Nanobody variants against a DUF1289 domain-containing protein

The target is a DUF1289 domain-containing protein from Gammaproteobacteria.

Target sequence: MTQISRSQGESSPRKPDVPTAMRDLIQTLRATLPFGVPEAQICSGNCQGCSRTLLDFLESELDDWERRLAAGERLGLSEFSRLIQTSHKVRRVLIRNGLLAAGD

Starting nanobody, numbered sequentially: EVQLLESGGGEVQPGGSLRLSCAASGFTVSDYDMSWYRQAPGKQREWVSVILPWGVTLYAESVKGRFTISRDNAKNTLYLQMSSLRAEDTAVYYCARMHYEGDDGGPDSWGQGTLVTVKP

Predicted complex (target, then binder):
Amino acid sequence: MTQISRSQGESSPRKPDVPTAMRDLIQTLRATLPFGVPEAQICSGNCQGCSRTLLDFLESELDDWERRLAAGERLGLSEFSRLIQTSHKVRRVLIRNGLLAAGD
Amino acid sequence: EVQLLESGGGEVQPGGSLRLSCAASGFTVSDYDMSWYRQAPGKQREWVSVILPWGVTLYAESVKGRFTISRDNAKNTLYLQMSSLRAEDTAVYYCARMHYEGDDGGPDSWGQGTLVTVKP
Repeated sequence: MTQISRSQGESSPRKPDVPTAMRDLIQTLRATLPFGVPEAQICSGNCQGCSRTLLDFLESELDDWERRLAAGERLGLSEFSRLIQTSHKVRRVLIRNGLLAAGD
Repeated sequence: EVQLLESGGGEVQPGGSLRLSCAASGFTVSDYDMSWYRQAPGKQREWVSVILPWGVTLYAESVKGRFTISRDNAKNTLYLQMSSLRAEDTAVYYCARMHYEGDDGGPDSWGQGTLVTVKP
């Protein structure tokens, strides 16, 4: 059994390797969320705070990130995690409103 | 109480394969984002992969195409299939449950880790 040596490294950690993961996440969200469904099929009542509004917000965020990544903007794990967190919030509302099936 | 128990680590030759397992208890694996992290000697712990509750898998660029994260919901167990292993993959691998409440999302529970050594 190889014993792991403890070291006193104070050097800056390498940044996480996330641009590929972010692009993959964006592509997956576009393919799996109902961004293209007409408002009449999504909103069944008061549209303030409805699923359409959340989908429009998330789609705008995805468009913004695609432009920033194409421009070579650097990002870390925190930006990646925040988009995942936003996607969870949107999915939760969509599932509650019957617009997505719950996961496995 | 939440517990995560990794297993499957060991010594392997370059180009070899291993499958890591993480048995979870105290919660349902498919309700959470589940991640693998690793820590090489003298280095900071780094993110490797995540699987989302609806089955989406995402990977750090350094492992994409070589590692596959998966889960078995009936066994409440997370897996990391590693192939084409390289010396730089030598690390203690940790299973983590992700938490997205609060300021930043991140792990709220860790296993104790399993050592993977890729011999030259």

All structures and binding outcomes here come from computation, and none has been measured.

1. Given Y100Q, the model expects better binding than for the starting design. In CDR3, Y100 rests against target I84, Q85 and H88, with a backbone hydrogen bond to Q85, whereas glutamine only grazes Q85. The pose shifts, easing binder P53 off target H88 and breaking the hydrogen bond from binder S62 to target D17. These losses do not explain the gain, but the candidate becomes the running best.

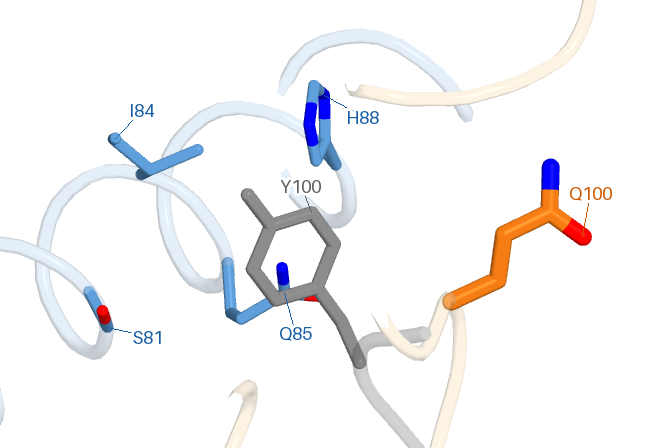
Y100Q near target S81, I84, Q85 and H88, with the old side chain gray, the new one orange and target residues blue. Only one of the repeated predictions is pictured each time, with dashes for its possible hydrogen bonds; a bond that most other predictions lack is treated as absent in the text.

2. Think of V56G with Y59M as a large downgrade to predicted binding. In CDR2, V56 sits against target T28 and Y59 brushes target A21. The candidate cannot be placed reliably on the target. Glycine removes valine's nonpolar surface and loosens the backbone, a plausible cause, though Y59M may contribute. Neither substitution is kept.

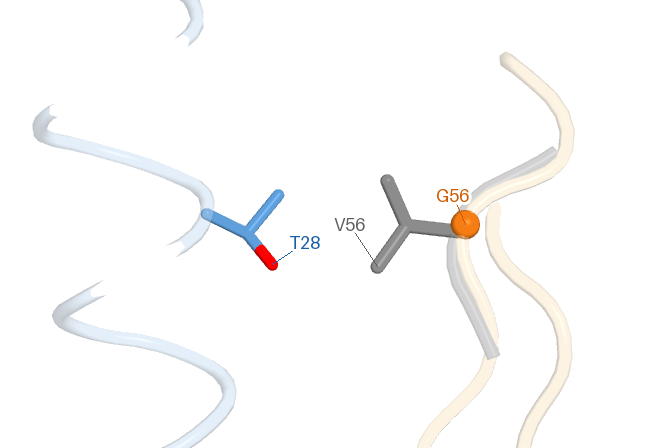
V56G beside target T28, with the variant overlaid on the earlier pose.

3. Here the binder carries W54G and G105S, and is predicted to fall far short of the running best. W54 in CDR2 lies against target H88 and R91, while G105 in CDR3 skims target S81 and Q85. No dependable complex emerges, perhaps because glycine offers nothing in place of the broad indole ring. Both are dropped.

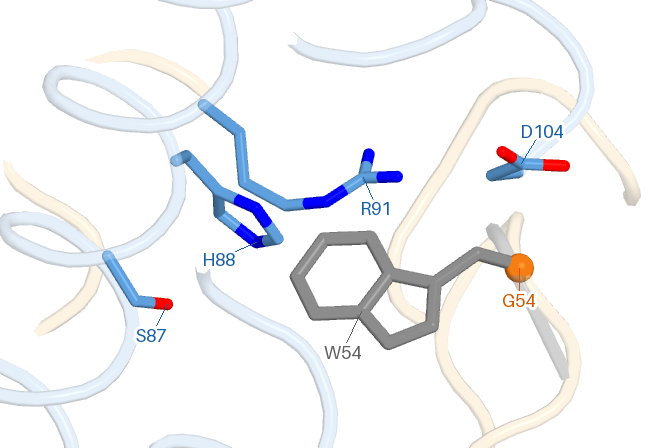
W54G on the earlier pose, with target S87, H88, R91 and D104.

4. Once D33I and W54Y are in, binding is expected to decrease relative to the running best. D33 in CDR1 touches and hydrogen-bonds to target H88, a bond isoleucine's side chain cannot make. The binder docks differently, with I33 against target L77, and Y54 against target I84, Q85 and H88 where W54 met H88 and R91. Either substitution could drive the move, and neither stays.

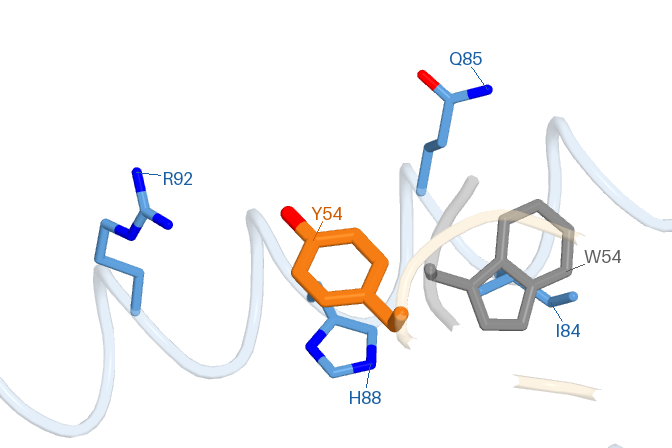
W54Y with target I84, Q85, H88 and R92, the old binder overlaid on the new pose.

5. Predicted affinity following V56I and G106D turns out much lower. V56 contacts target T28, while G106 in CDR3 has no consistent partner, and the candidate's placement is uncertain. Isoleucine may crowd T28, or aspartate may restrict a loop that needs glycine's flexibility. The running best stands.

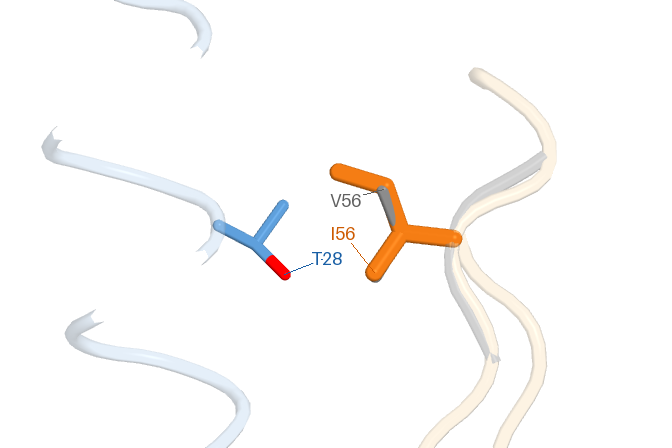
V56I on the earlier pose, next to target T28.

6. Given P53I and H99D, the model expects improved binding. In CDR2, P53 only brushes target H88, but I53 settles against it. In CDR3, a glancing contact from H99 to target Q85 becomes a backbone hydrogen bond with D99. The pose shifts, bringing binder L52 onto target I84 and binder D104 into a salt bridge with target R82. A closer fit along this helix probably helps, and both substitutions join Y100Q in the running best.

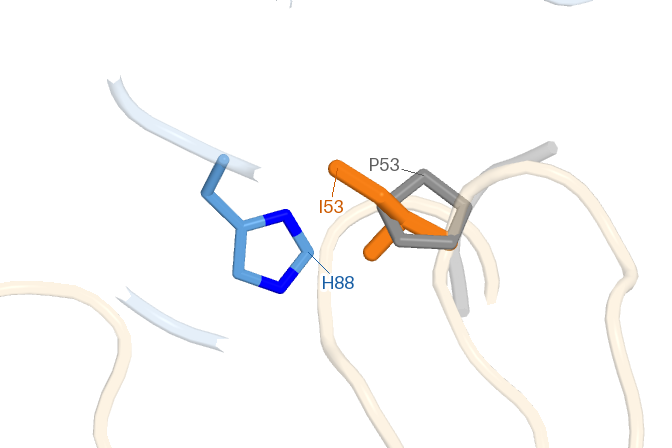
P53I beside target H88.

7. Think of L52G as a major downgrade to modelled binding. L52 in CDR2 makes a hydrophobic contact with target I84, and with glycine there is no convincing docked arrangement. This substitution comes alone, so the loss traces to position 52, probably through an emptied contact or a floppier loop. Leucine stays.

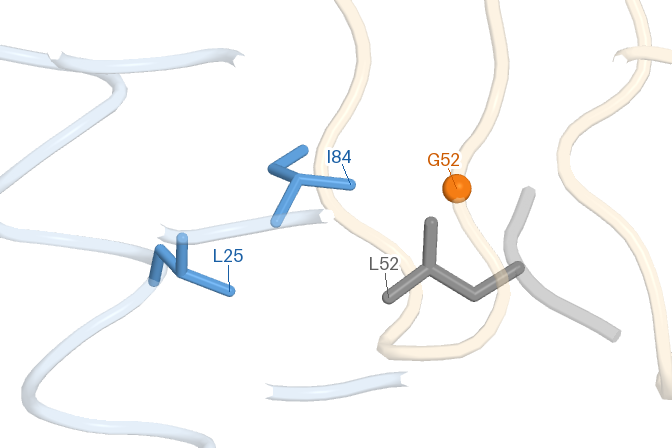
L52G with target L25 and I84.

8. This candidate carries W54E and D104R, and is predicted to bind far less well than the running best. It gives up the aromatic surface against target H88 and R91, and puts a positive charge where the CDR3 aspartate paired with target R82. No trustworthy pose results. Lost packing and charge repulsion are both plausible, and the pair is discarded.

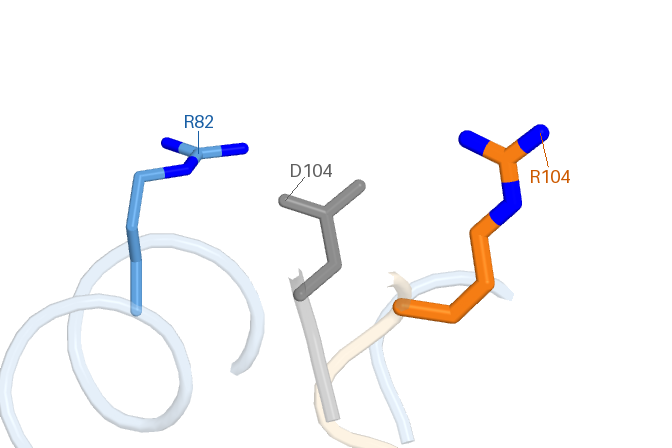
Binder D104R on the earlier pose, near target R82.

9. With W54F and V56I in place, binding is expected to drop sharply below the running best. The original residues meet target H88 and R91, and T28, respectively, but the replacements cannot be positioned with confidence. Both preserve the general chemistry, which suggests that exact shape matters at one or both sites. Neither is retained.

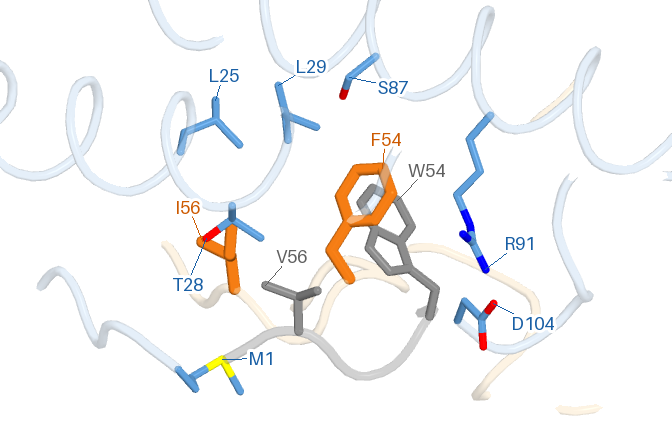
W54F and V56I with target residues including L25, T28, L29, S87 and R91.

10. Computed affinity following L52E comes out far lower. Leucine's contact with target I84 gives way to an unresolved binding mode. Burying a carboxylate beside a hydrocarbon side chain is costly, so this result and L52G both point to a need for nonpolar packing. The running best keeps L52.

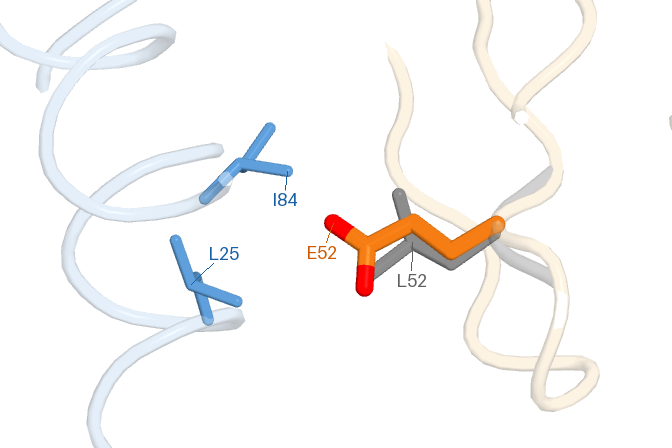
L52E on the earlier pose, with target L25 and I84.

11. Given W54Q and G102L, the model expects greatly diminished binding. W54 leans on target H88 and R91, and G102 in CDR3 just reaches target Q85. The candidate finds no reliable orientation. Glutamine may be a poor stand-in for the flat ring, or leucine may distort CDR3. Both are set aside.

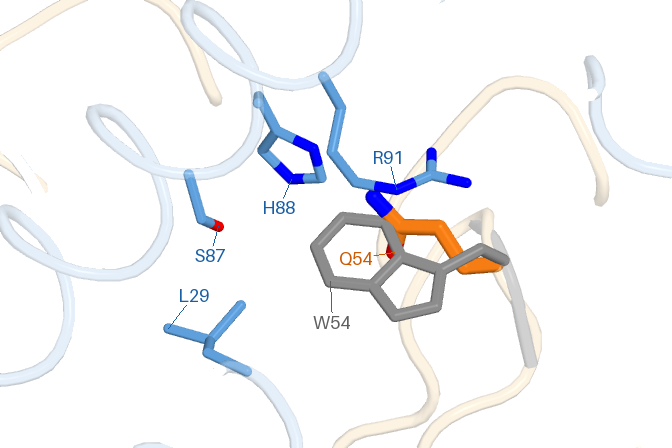
W54Q on the earlier pose, with target L29, S87, H88 and R91.

12. Think of L58R with D103Y as a steep downgrade to predicted binding. L58 in CDR2 nestles among target D24, L25 and F80, while D103 in CDR3 lightly touches target R82 and Q85. The new complex is too uncertain to read contacts from. Arginine could in principle pair with D24, but probably suits L25 and F80 poorly. Neither substitution goes forward.

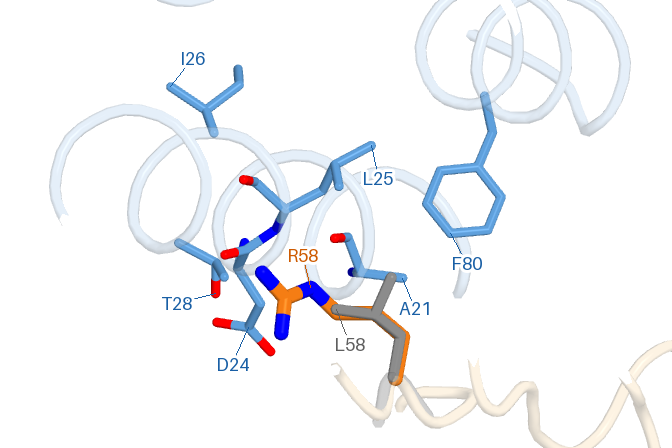
L58R on the earlier pose, with target residues including A21, D24, L25 and F80.

13. Here the binder carries V56I and Q100D, and underperforms the running best by a wide margin in modelled binding. I56 keeps valine's contact with target T28. Q100, however, hydrogen-bonds to target H88 in the running best, whereas D100 only skims target Q85 and R92. Binder W54 gains contact with target L29, and binder D104 loses its salt bridge to target R82. The lost polar contacts may matter, though V56I could share the blame. Both are rejected.

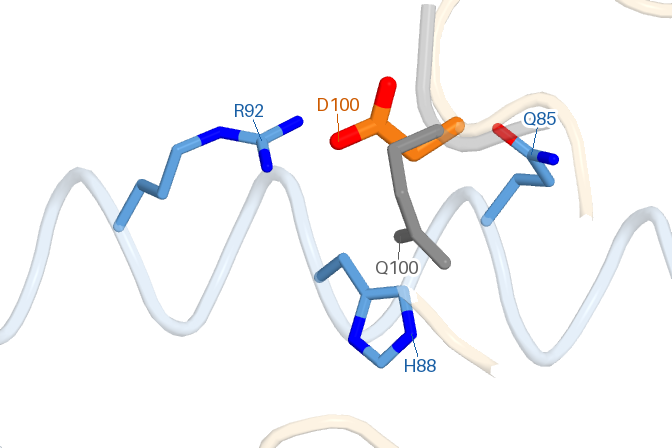
Q100D with target Q85, H88 and R92.

14. Once L52W and W54Y are introduced, binding is expected to fall far below the running best. The binder adopts another pose: position 52 leaves target I84 for F57, T86 and K89, while position 54 leaves target H88 and R91 to lie against R82 and hydrogen-bond to Q85. Tryptophan may be too bulky for leucine's place, although the pairing leaves that open. Neither is adopted.

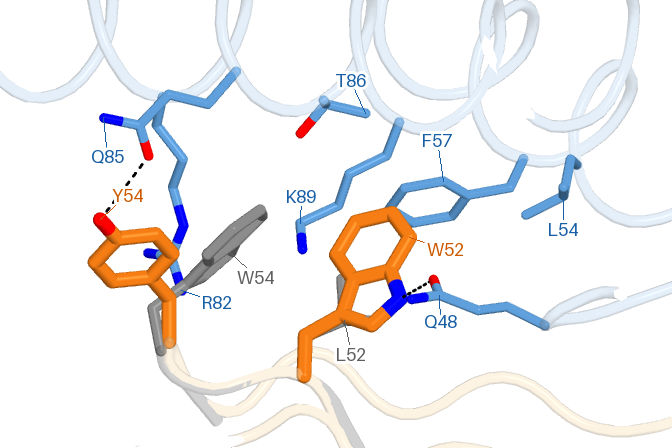
L52W and W54Y with target residues including F57, R82, Q85, T86 and K89, the old binder overlaid on the new pose.

15. Predicted affinity following L58Y turns out much lower. Leucine fits against target D24, L25 and F80, but the tyrosine variant has no well-defined placement. With nothing else changed, the likely reading is that this spot takes a compact aliphatic group more readily than a larger, hydroxyl-bearing ring. L58 remains.

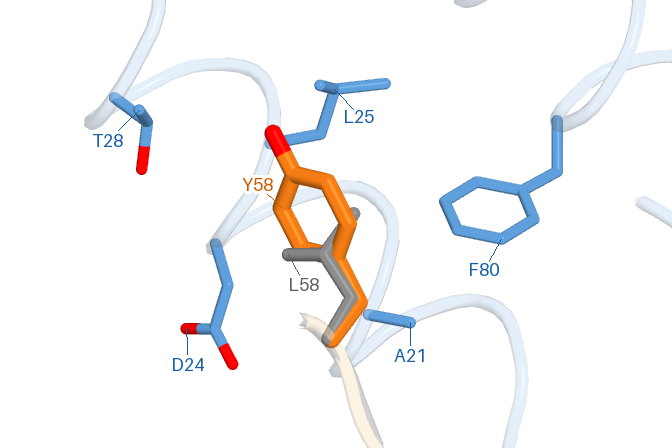
L58Y on the earlier pose, with target A21, D24, L25, T28 and F80.

16. Given I53T and Q100Y, the model expects improved binding. T53 keeps isoleucine's contact with target H88. Y100 trades glutamine's hydrogen bond to H88 for packing across target S81, I84, Q85 and H88, plus a backbone hydrogen bond to Q85. Binder framework R71 gains a salt bridge to the target's D104, while the binder's own D104 loses its bridge to target R82. Since glutamine was preferred in candidate 1, any benefit from tyrosine may depend on T53 or D99, or the gain may come from T53 itself. Both substitutions are kept.

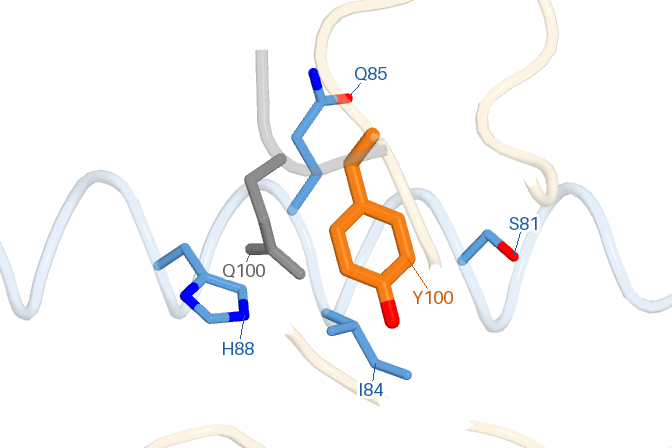
Q100Y with target S81, I84, Q85 and H88, the old binder overlaid on the new pose.

17. Think of W54L with L58Y as a large downgrade to expected binding. W54 covers target H88 and R91, and L58 meets target D24, L25 and F80. With both replaced, no credible pose appears. L58Y was already damaging alone, so this says little about W54L, and neither is kept.

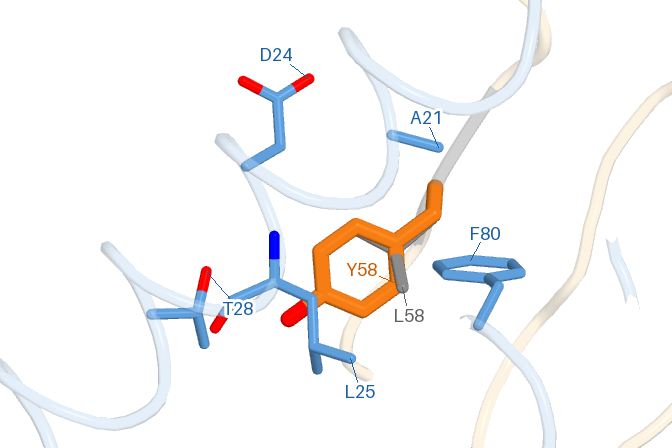
L58Y overlaid on the earlier pose, near target A21, D24, L25, T28 and F80.

The overall best is candidate 16, which has a confidently modelled interface and is predicted to bind far better than the start. With position 100 back at tyrosine, its net substitutions are P53T and H99D.

Final sequence: EVQLLESGGGEVQPGGSLRLSCAASGFTVSDYDMSWYRQAPGKQREWVSVILTWGVTLYAESVKGRFTISRDNAKNTLYLQMSSLRAEDTAVYYCARMDYEGDDGGPDSWGQGTLVTVKP

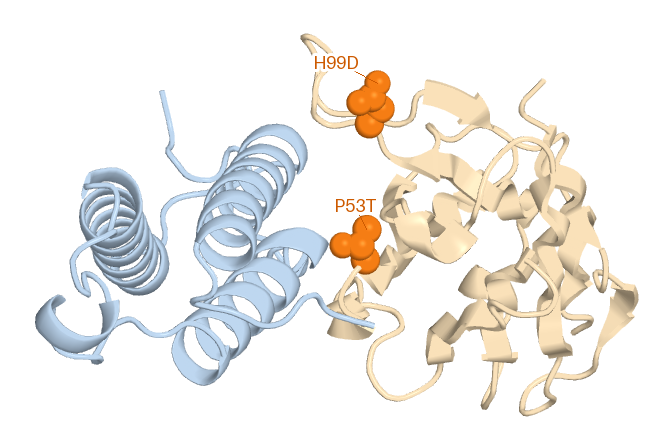
The whole final complex, with the target pale blue, the binder pale orange and side chains that differ from the start as orange spheres.

On this mostly helical site, the predictions favor a closely fitted, largely nonpolar CDR2. The clearest preferences are for binder L52 against target I84 and binder L58 against target D24, L25 and F80. Binder W54 on target H88 and R91 and binder V56 on target T28 also look worth keeping, though neither was changed alone. Framework W47, never varied, extends this surface to target A21, L77 and F80.

Around target H88, the favored binder places a hydrogen-bonding D33, T53 and Y100, with aspartate at 99. Positions 53 and 100 allow some choice, as isoleucine with glutamine also fares well. Untested polar contacts complete the interface, from binder E61, K64 and R71 to target T20, D24 and D104, respectively.

The predictions argue against glycine or negative charge at binder position 52 and tyrosine at 58. On the weaker evidence of paired substitutions, they also disfavor tryptophan at 52, arginine at 58, aspartate at 100, and even conservative replacements of W54 or V56.